Q: One tyrosine on the target's strands sits among greasy side chains yet offers the binder a hydrogen bond. The target is the biotin carboxyl carrier protein subunit of acetyl-CoA carboxylase from Bacteroidota, and the binder is an 89-residue minibinder.

Target: MKEDLFSLEVDSNQVFSFGTEDLKNLDLVSTPEGDYHIIHDSKSIEVRIIKSDLNNKTYTIEMDGVEHTVRIKGKLDLLIDKMGLSKIDVQEVQYIHAPMPGLILDLMVKEGQEVNENDALLILEAMKMENVIKSPRKGIIRSIPVEKGEAIDKSTLLIEFEK

Starting binder: SKARELYLEFFEHLKNSPDPFLRRKQKEYFKKFKKAKTPEEEYEVIKDLPREIKIYLPTPEFAEFMEKNGAKQDIRLILYAIFNKPLNQ

Here is the predicted structure of the unmutated complex.
């Protein structure tokens, strides 16, 4: 079976395309602190994930003291881009569900609050990382049926917008 | 047309998805797409489909992938791109 193609956009200006087979040769070691070391050209490079946004597959990483913003696009995202349909009317979104099991670390909004697109709504601890769930739209929060400190399952309703 | 070829590739990707939600949306929209007679009608059918599949962010398919593979795969993709990009030249 052929590998899926991925695209990484780094710092909003450089794009790389590759398949999963290209990743087999990366000498990557994790540390107990959750950081990563890469052996490249006989040098050890220290890497740390500063922030992640699972909704947009966007990551902020630090490599040897320099921050980079990275967005990962899979096959579906690449097809949507090629079709010219990357802009979506997100104002039709009413519900945000948990993408995975995790712990609600923080709620950054309250019921009745007006938010804009990309405003932070909550932080979900999953996969050993803090994942900021951002609003896909502007709107008013109708309900937040979860609480800080709550362990939740995937597909749990997190945010309901007013129509 | 080139647009139609992309639409058909998109539908094939959805048809083969392990995510039942994406497969259901593929069936719904492809039925309408087959009735379209002009490129304009084809566009009108497909233009809303990306919104329909992204309004549940992230999709169940992505969530299961992340759960099983964790952030290590995303980290590997990120690091591979960085090392093949002249970020530190």

How do they meet?

A: Every structure here, and every gain, loss or tie, is computed rather than measured. That residue is target Tyr59, which bonds to Asp74 as binder helix 4 lies across the strands. Binder helices 1 and 3 meet the target's helix and loop around Ile80, Met83 and Leu85.

Q: Is the first candidate, I78A, a stronger binder?

A: No, it's predicted to bind about as well. Ile78 in helix 4 touches target Tyr59, Ile61, Val70 and Ile72, while alanine reaches only Val70. The pose shifts and binder Asp74 gains a salt bridge to target Lys57, which may compensate. The start remains the running best.

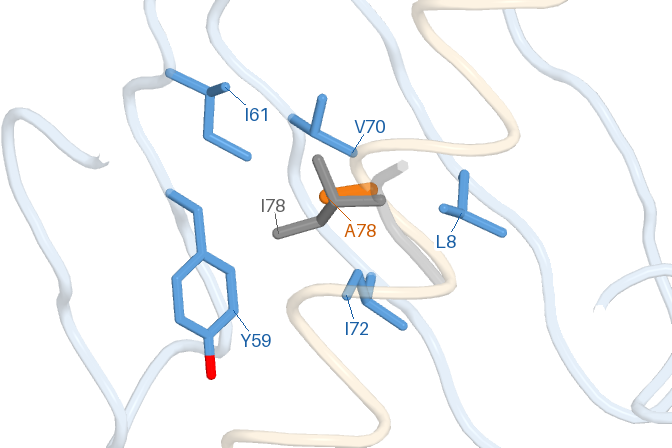
I78A beside target Tyr59, Ile61, Val70 and Ile72, with the old side chain gray, the new one orange and target residues blue. These views use one predicted model apiece and draw its polar contacts as dashes; some don't hold up in repeat predictions, and the text doesn't count them.

Q: Assume I78L instead. Is binding predicted to drop?

A: No, it's predicted to stay level. Leucine keeps target Tyr59 and Val70 but misses Ile61 and Ile72, suggesting that this hydrophobic patch doesn't require isoleucine's exact shape.

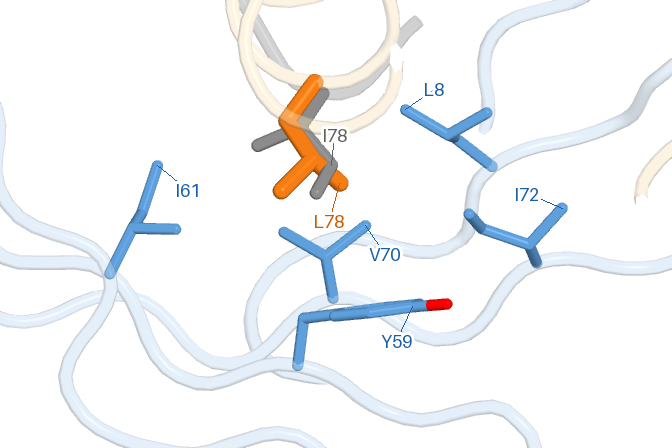
I78L with target Tyr59, Ile61, Val70 and Ile72.

Q: Would you expect R51K/A71V/A81D to loosen the binder's hold?

A: Yes, the predicted hold loosens greatly, and no reliable pose emerges. Beforehand, binder Arg51 touches target Ile88 and Glu92, binder Ala71 has no consistent partner, and binder Ala81 rests on target Leu8. Burying aspartate's charge there is a plausible cause, but no mutation is isolated.

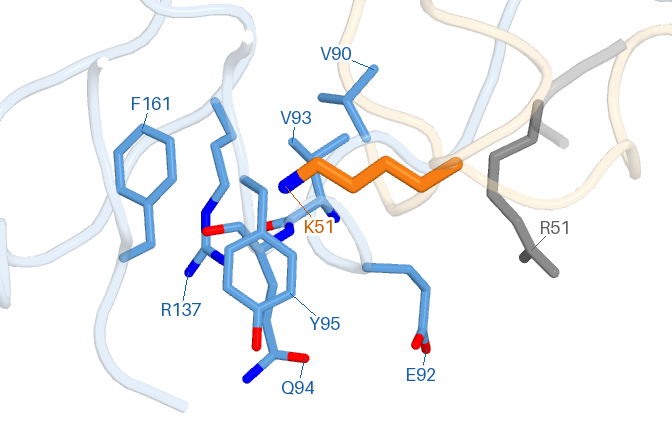
R51K, laid onto the earlier design's pose, near target Val90, Glu92 and Val93.

Q: Does P50V make this a weaker binder?

A: No, a stronger one by prediction, and it becomes the running best. Valine keeps proline's contacts with target Ile80 and Leu85, and its backbone NH may let helix 3 form more regularly. In the shifted pose, binder Ile46 and Lys47 reach target Met83 and Ile88 respectively, and binder Lys54 bonds to the backbone of target Ser86.

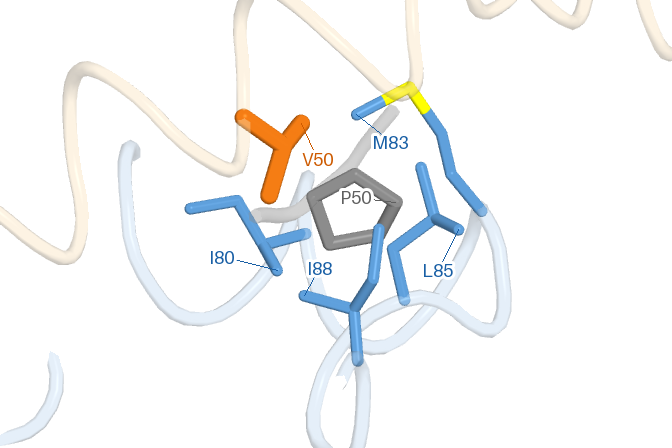
P50V with target Ile80, Met83, Leu85 and Ile88.

Q: Is F10Y/L49I/L87F an upgrade over the running best?

A: No, it's a predicted sideways move. In helix 1, Tyr10 covers target Leu76, Leu79, Ile80 and Met83, as phenylalanine does. Binder position 49 has no lasting contact either way, and position 87 trades target Phe16 for Gln14 as the pose moves.

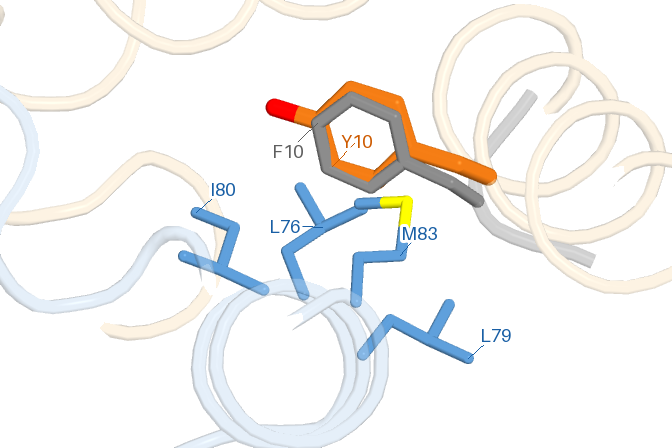
F10Y with target Leu76, Leu79, Ile80 and Met83, the old binder laid onto the new pose.

Q: Is the P58Q candidate a stronger binder?

A: Yes, it's predicted to be stronger, and P58Q joins P50V in the running best. Pro58 in helix 3 makes a backbone hydrogen bond to target Asn55, whereas glutamine bonds to Asn56. Its flexible amide probably suits this polar loop. Binder Leu87 also picks up target His68.

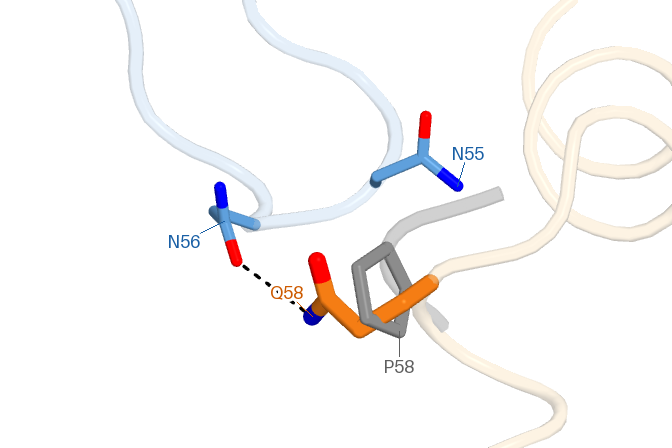
P58Q beside target Asn55 and Asn56.

Q: Assume L79I is introduced. Is binding predicted to drop?

A: No, it's predicted to hold steady. This helix 4 position keeps target Leu28, Tyr36, Ile38 and Val47 and adds Leu26. Binder Leu87, however, leaves target Val10, Phe16 and His68, perhaps cancelling any benefit.

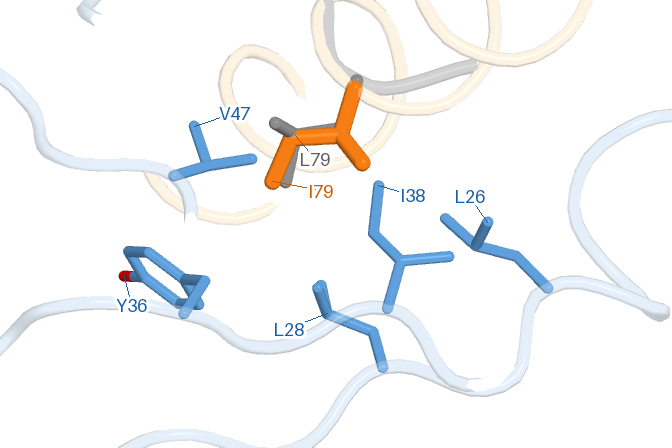
L79I among target Leu26, Leu28, Tyr36, Ile38 and Val47, with the old binder overlaid.

Q: Would you expect K54L to loosen the hold?

A: No, the modelled hold is about the same. Lys54 in helix 3 bonds to the target backbone at Ser86 and Ile88 and leans on Ile88 and Val90. Leucine merely grazes that region, so the lysine's bonds appear dispensable.

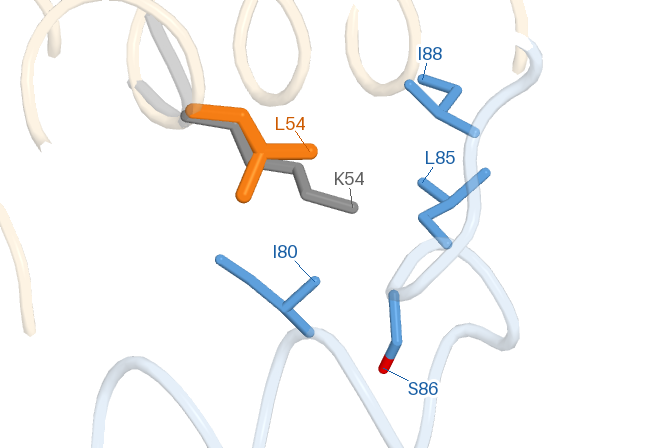
K54L near target Ile80, Leu85, Ser86 and Ile88, with the old binder overlaid.

Q: Does K85G make it a weaker binder?

A: No, computed binding is essentially unchanged. Lys85, late in helix 4, lies against target Phe16 and Phe18. Glycine gives that up, but binder Pro86 moves onto target Phe16 and may stand in.

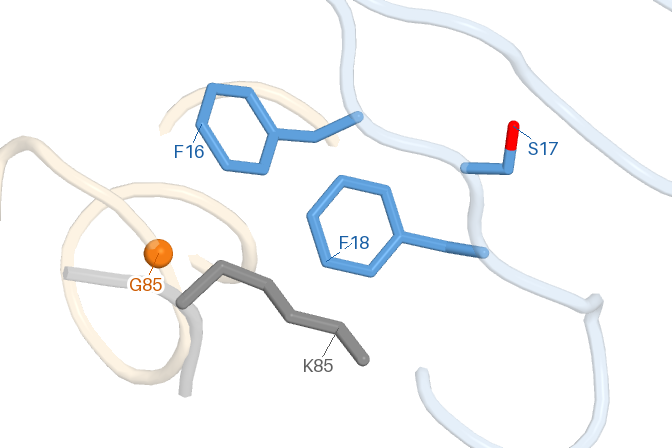
K85G beside target Phe16, Ser17 and Phe18.

Q: Is I46F/V50I/A81I an upgrade?

A: No, it's a predicted downgrade. Binder Phe46 keeps target Met83 and adds Leu85, which binder Ile50 loses while keeping target Ile80. Binder Ile81 spreads from target Phe18 to Leu8 and Phe16 too. Binder His13, Arg51 and Ile55 lose contacts, so the added bulk may disturb the fit, though no single mutation can be blamed.

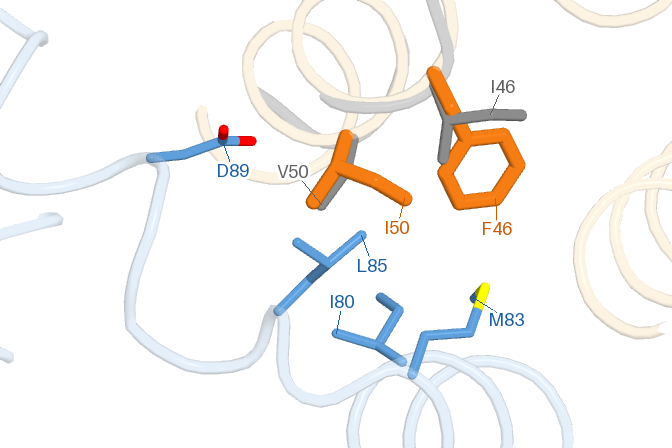
V50I and I46F near target Ile80, Met83 and Leu85, with the old binder overlaid.

Q: Is the L14M/K54N/F83M candidate a stronger binder?

A: No, it's expected to bind about as well. Either residue at binder position 14 just brushes target Leu76, and binder Asn54 loses lysine's hydrogen bonds. Binder Phe83 nestles against target Ile38, His40 and Ile45, while methionine touches Leu26 and Ile38 and makes a backbone bond to His40, possibly an even trade.

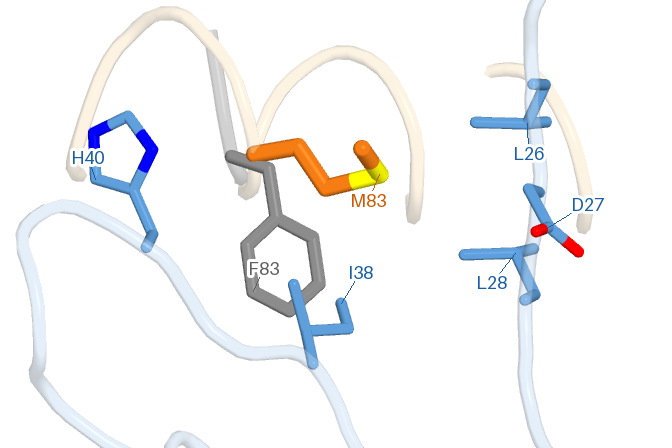
F83M near target Leu26, Ile38 and His40, with the old binder overlaid.

Q: Assume L57N is introduced. Is binding predicted to drop?

A: No, it's predicted to stay level. This helix 3 residue bonds to target Asn55 through its backbone before and after, which may be why the side chain matters little.

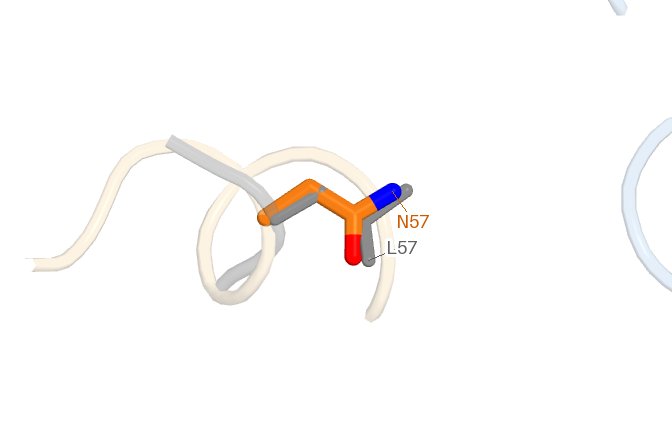
L57N, with no target residue close enough to be drawn.

Q: Would you expect I55L to loosen the hold?

A: No, the predicted hold hardly changes. Both isomers rest on target Val90 from helix 3, offering a similar nonpolar surface.

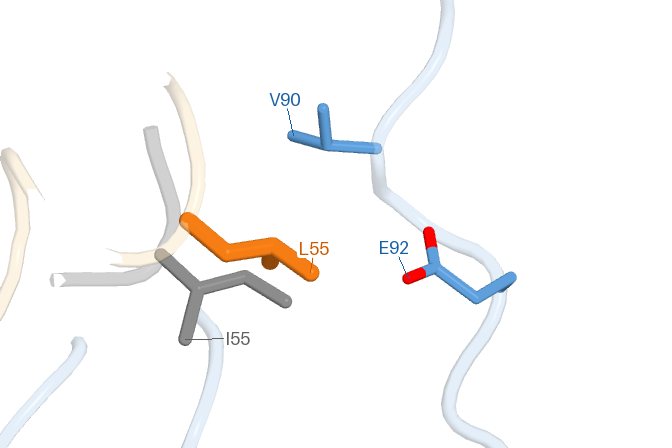
I55L beside target Val90 and Glu92.

Q: Does I55V make it a weaker binder?

A: No, modelled binding is level again. The shorter valine still reaches target Val90, so a modest aliphatic side chain seems sufficient.

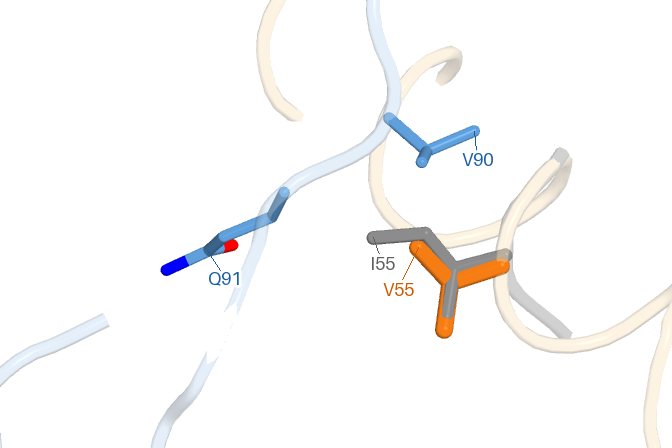
I55V beside target Val90 and Gln91.

Q: Is I46Y an upgrade over the running best?

A: No, it's a computed downgrade. Tyrosine keeps isoleucine's contact with target Met83, but further along helix 3, Arg51 and Lys54 lose contacts with the target loop at Ile88 and Val90. A bulky ring may unsettle the helix, which would also fit the candidate containing I46F.

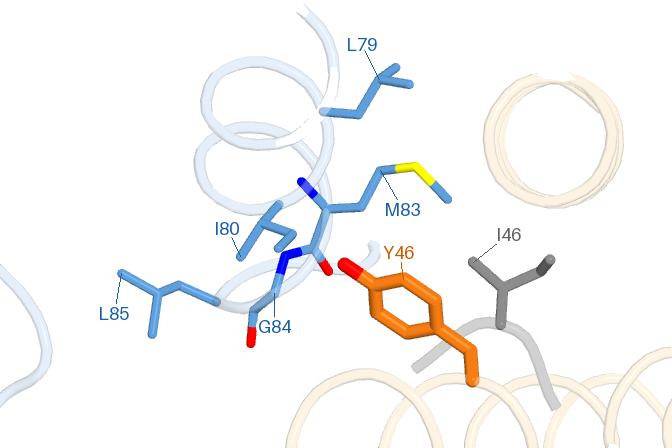
I46Y near target Leu79, Ile80, Met83 and Leu85.

Q: Is the I78A/L79I/K85G candidate a stronger binder?

A: Yes, it's predicted to be far stronger, and it becomes the running best. Binder Ala78 retains only target Val70, binder Ile79 adds target Ile61 to leucine's partners, and binder Gly85 leaves target Phe18 and just skims Phe16. Elsewhere in helix 4, Arg76, Ala81 and Ile82 gain target Leu23, Leu8 and His68 respectively, while binder Leu77 loses target Leu8 and Ile72.

Each mutation is neutral alone, although I78A's result comes from the starting design. Together they may let the helix settle differently on the strands, but the contacts don't explain so large a gain.

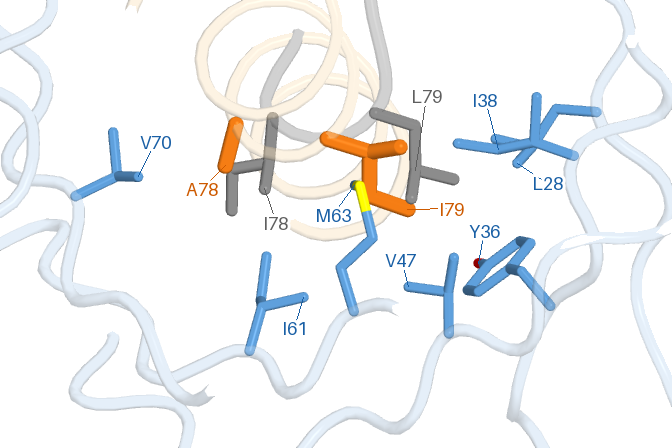
L79I and I78A among target Leu28, Tyr36, Ile38, Val47, Ile61 and Val70.

Q: Assume L6F is introduced. Is binding predicted to drop?

A: No, it's predicted to stay level, so leucine stays. Leu6 in helix 1 touches target Lys82 and Met83, while the larger ring reaches only Lys82, at no evident cost.

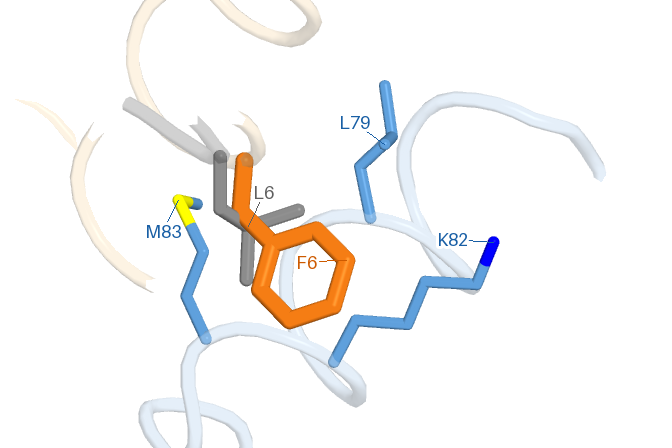
L6F near target Leu79, Lys82 and Met83.

Q: Which design comes out best overall?

A: The one carrying P50V/P58Q/I78A/L79I/K85G. It's predicted to bind far better than the start, and its interface is modelled with confidence.

Final binder: SKARELYLEFFEHLKNSPDPFLRRKQKEYFKKFKKAKTPEEEYEVIKDLVREIKIYLQTPEFAEFMEKNGAKQDIRLAIYAIFNGPLNQ

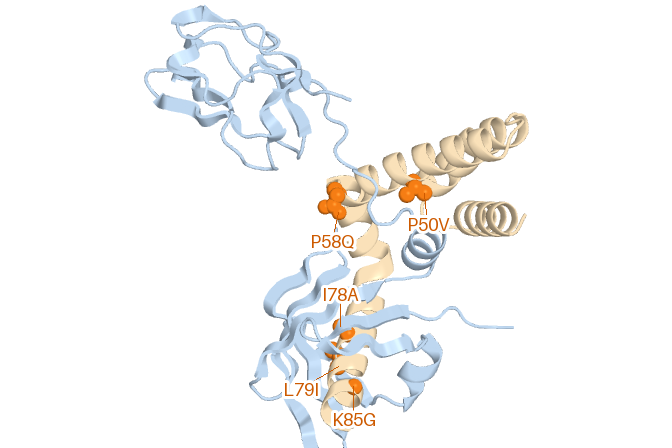
The whole final complex, with the target pale blue, the binder pale orange and side chains that differ from the start as orange spheres.

Q: So what does this target want from a binder?

A: The predictions favor a hydrophobic helix 4 across the target's strands, carried by binder Ile75, Leu77, Ile79, Tyr80, Ile82 and Phe83, with Asp74 bonding to target Tyr59. They favor small Ala78 and Gly85 in combination with branched Ile79, so fitting the whole helix seems to matter more than filling each position.

Against the target's helix and following loop, they favor an aromatic ring at binder position 10, isoleucine at 46 and valine over proline at 50. At binder position 58, they favor glutamine's amide reaching target Asn56. Binder positions 6, 54, 55 and 57 tolerate the substitutions tried.

The clearest thing to avoid is a large ring at binder position 46. Charge or extra bulk at binder position 81 also looks unfavorable, though that evidence comes only from combined mutations.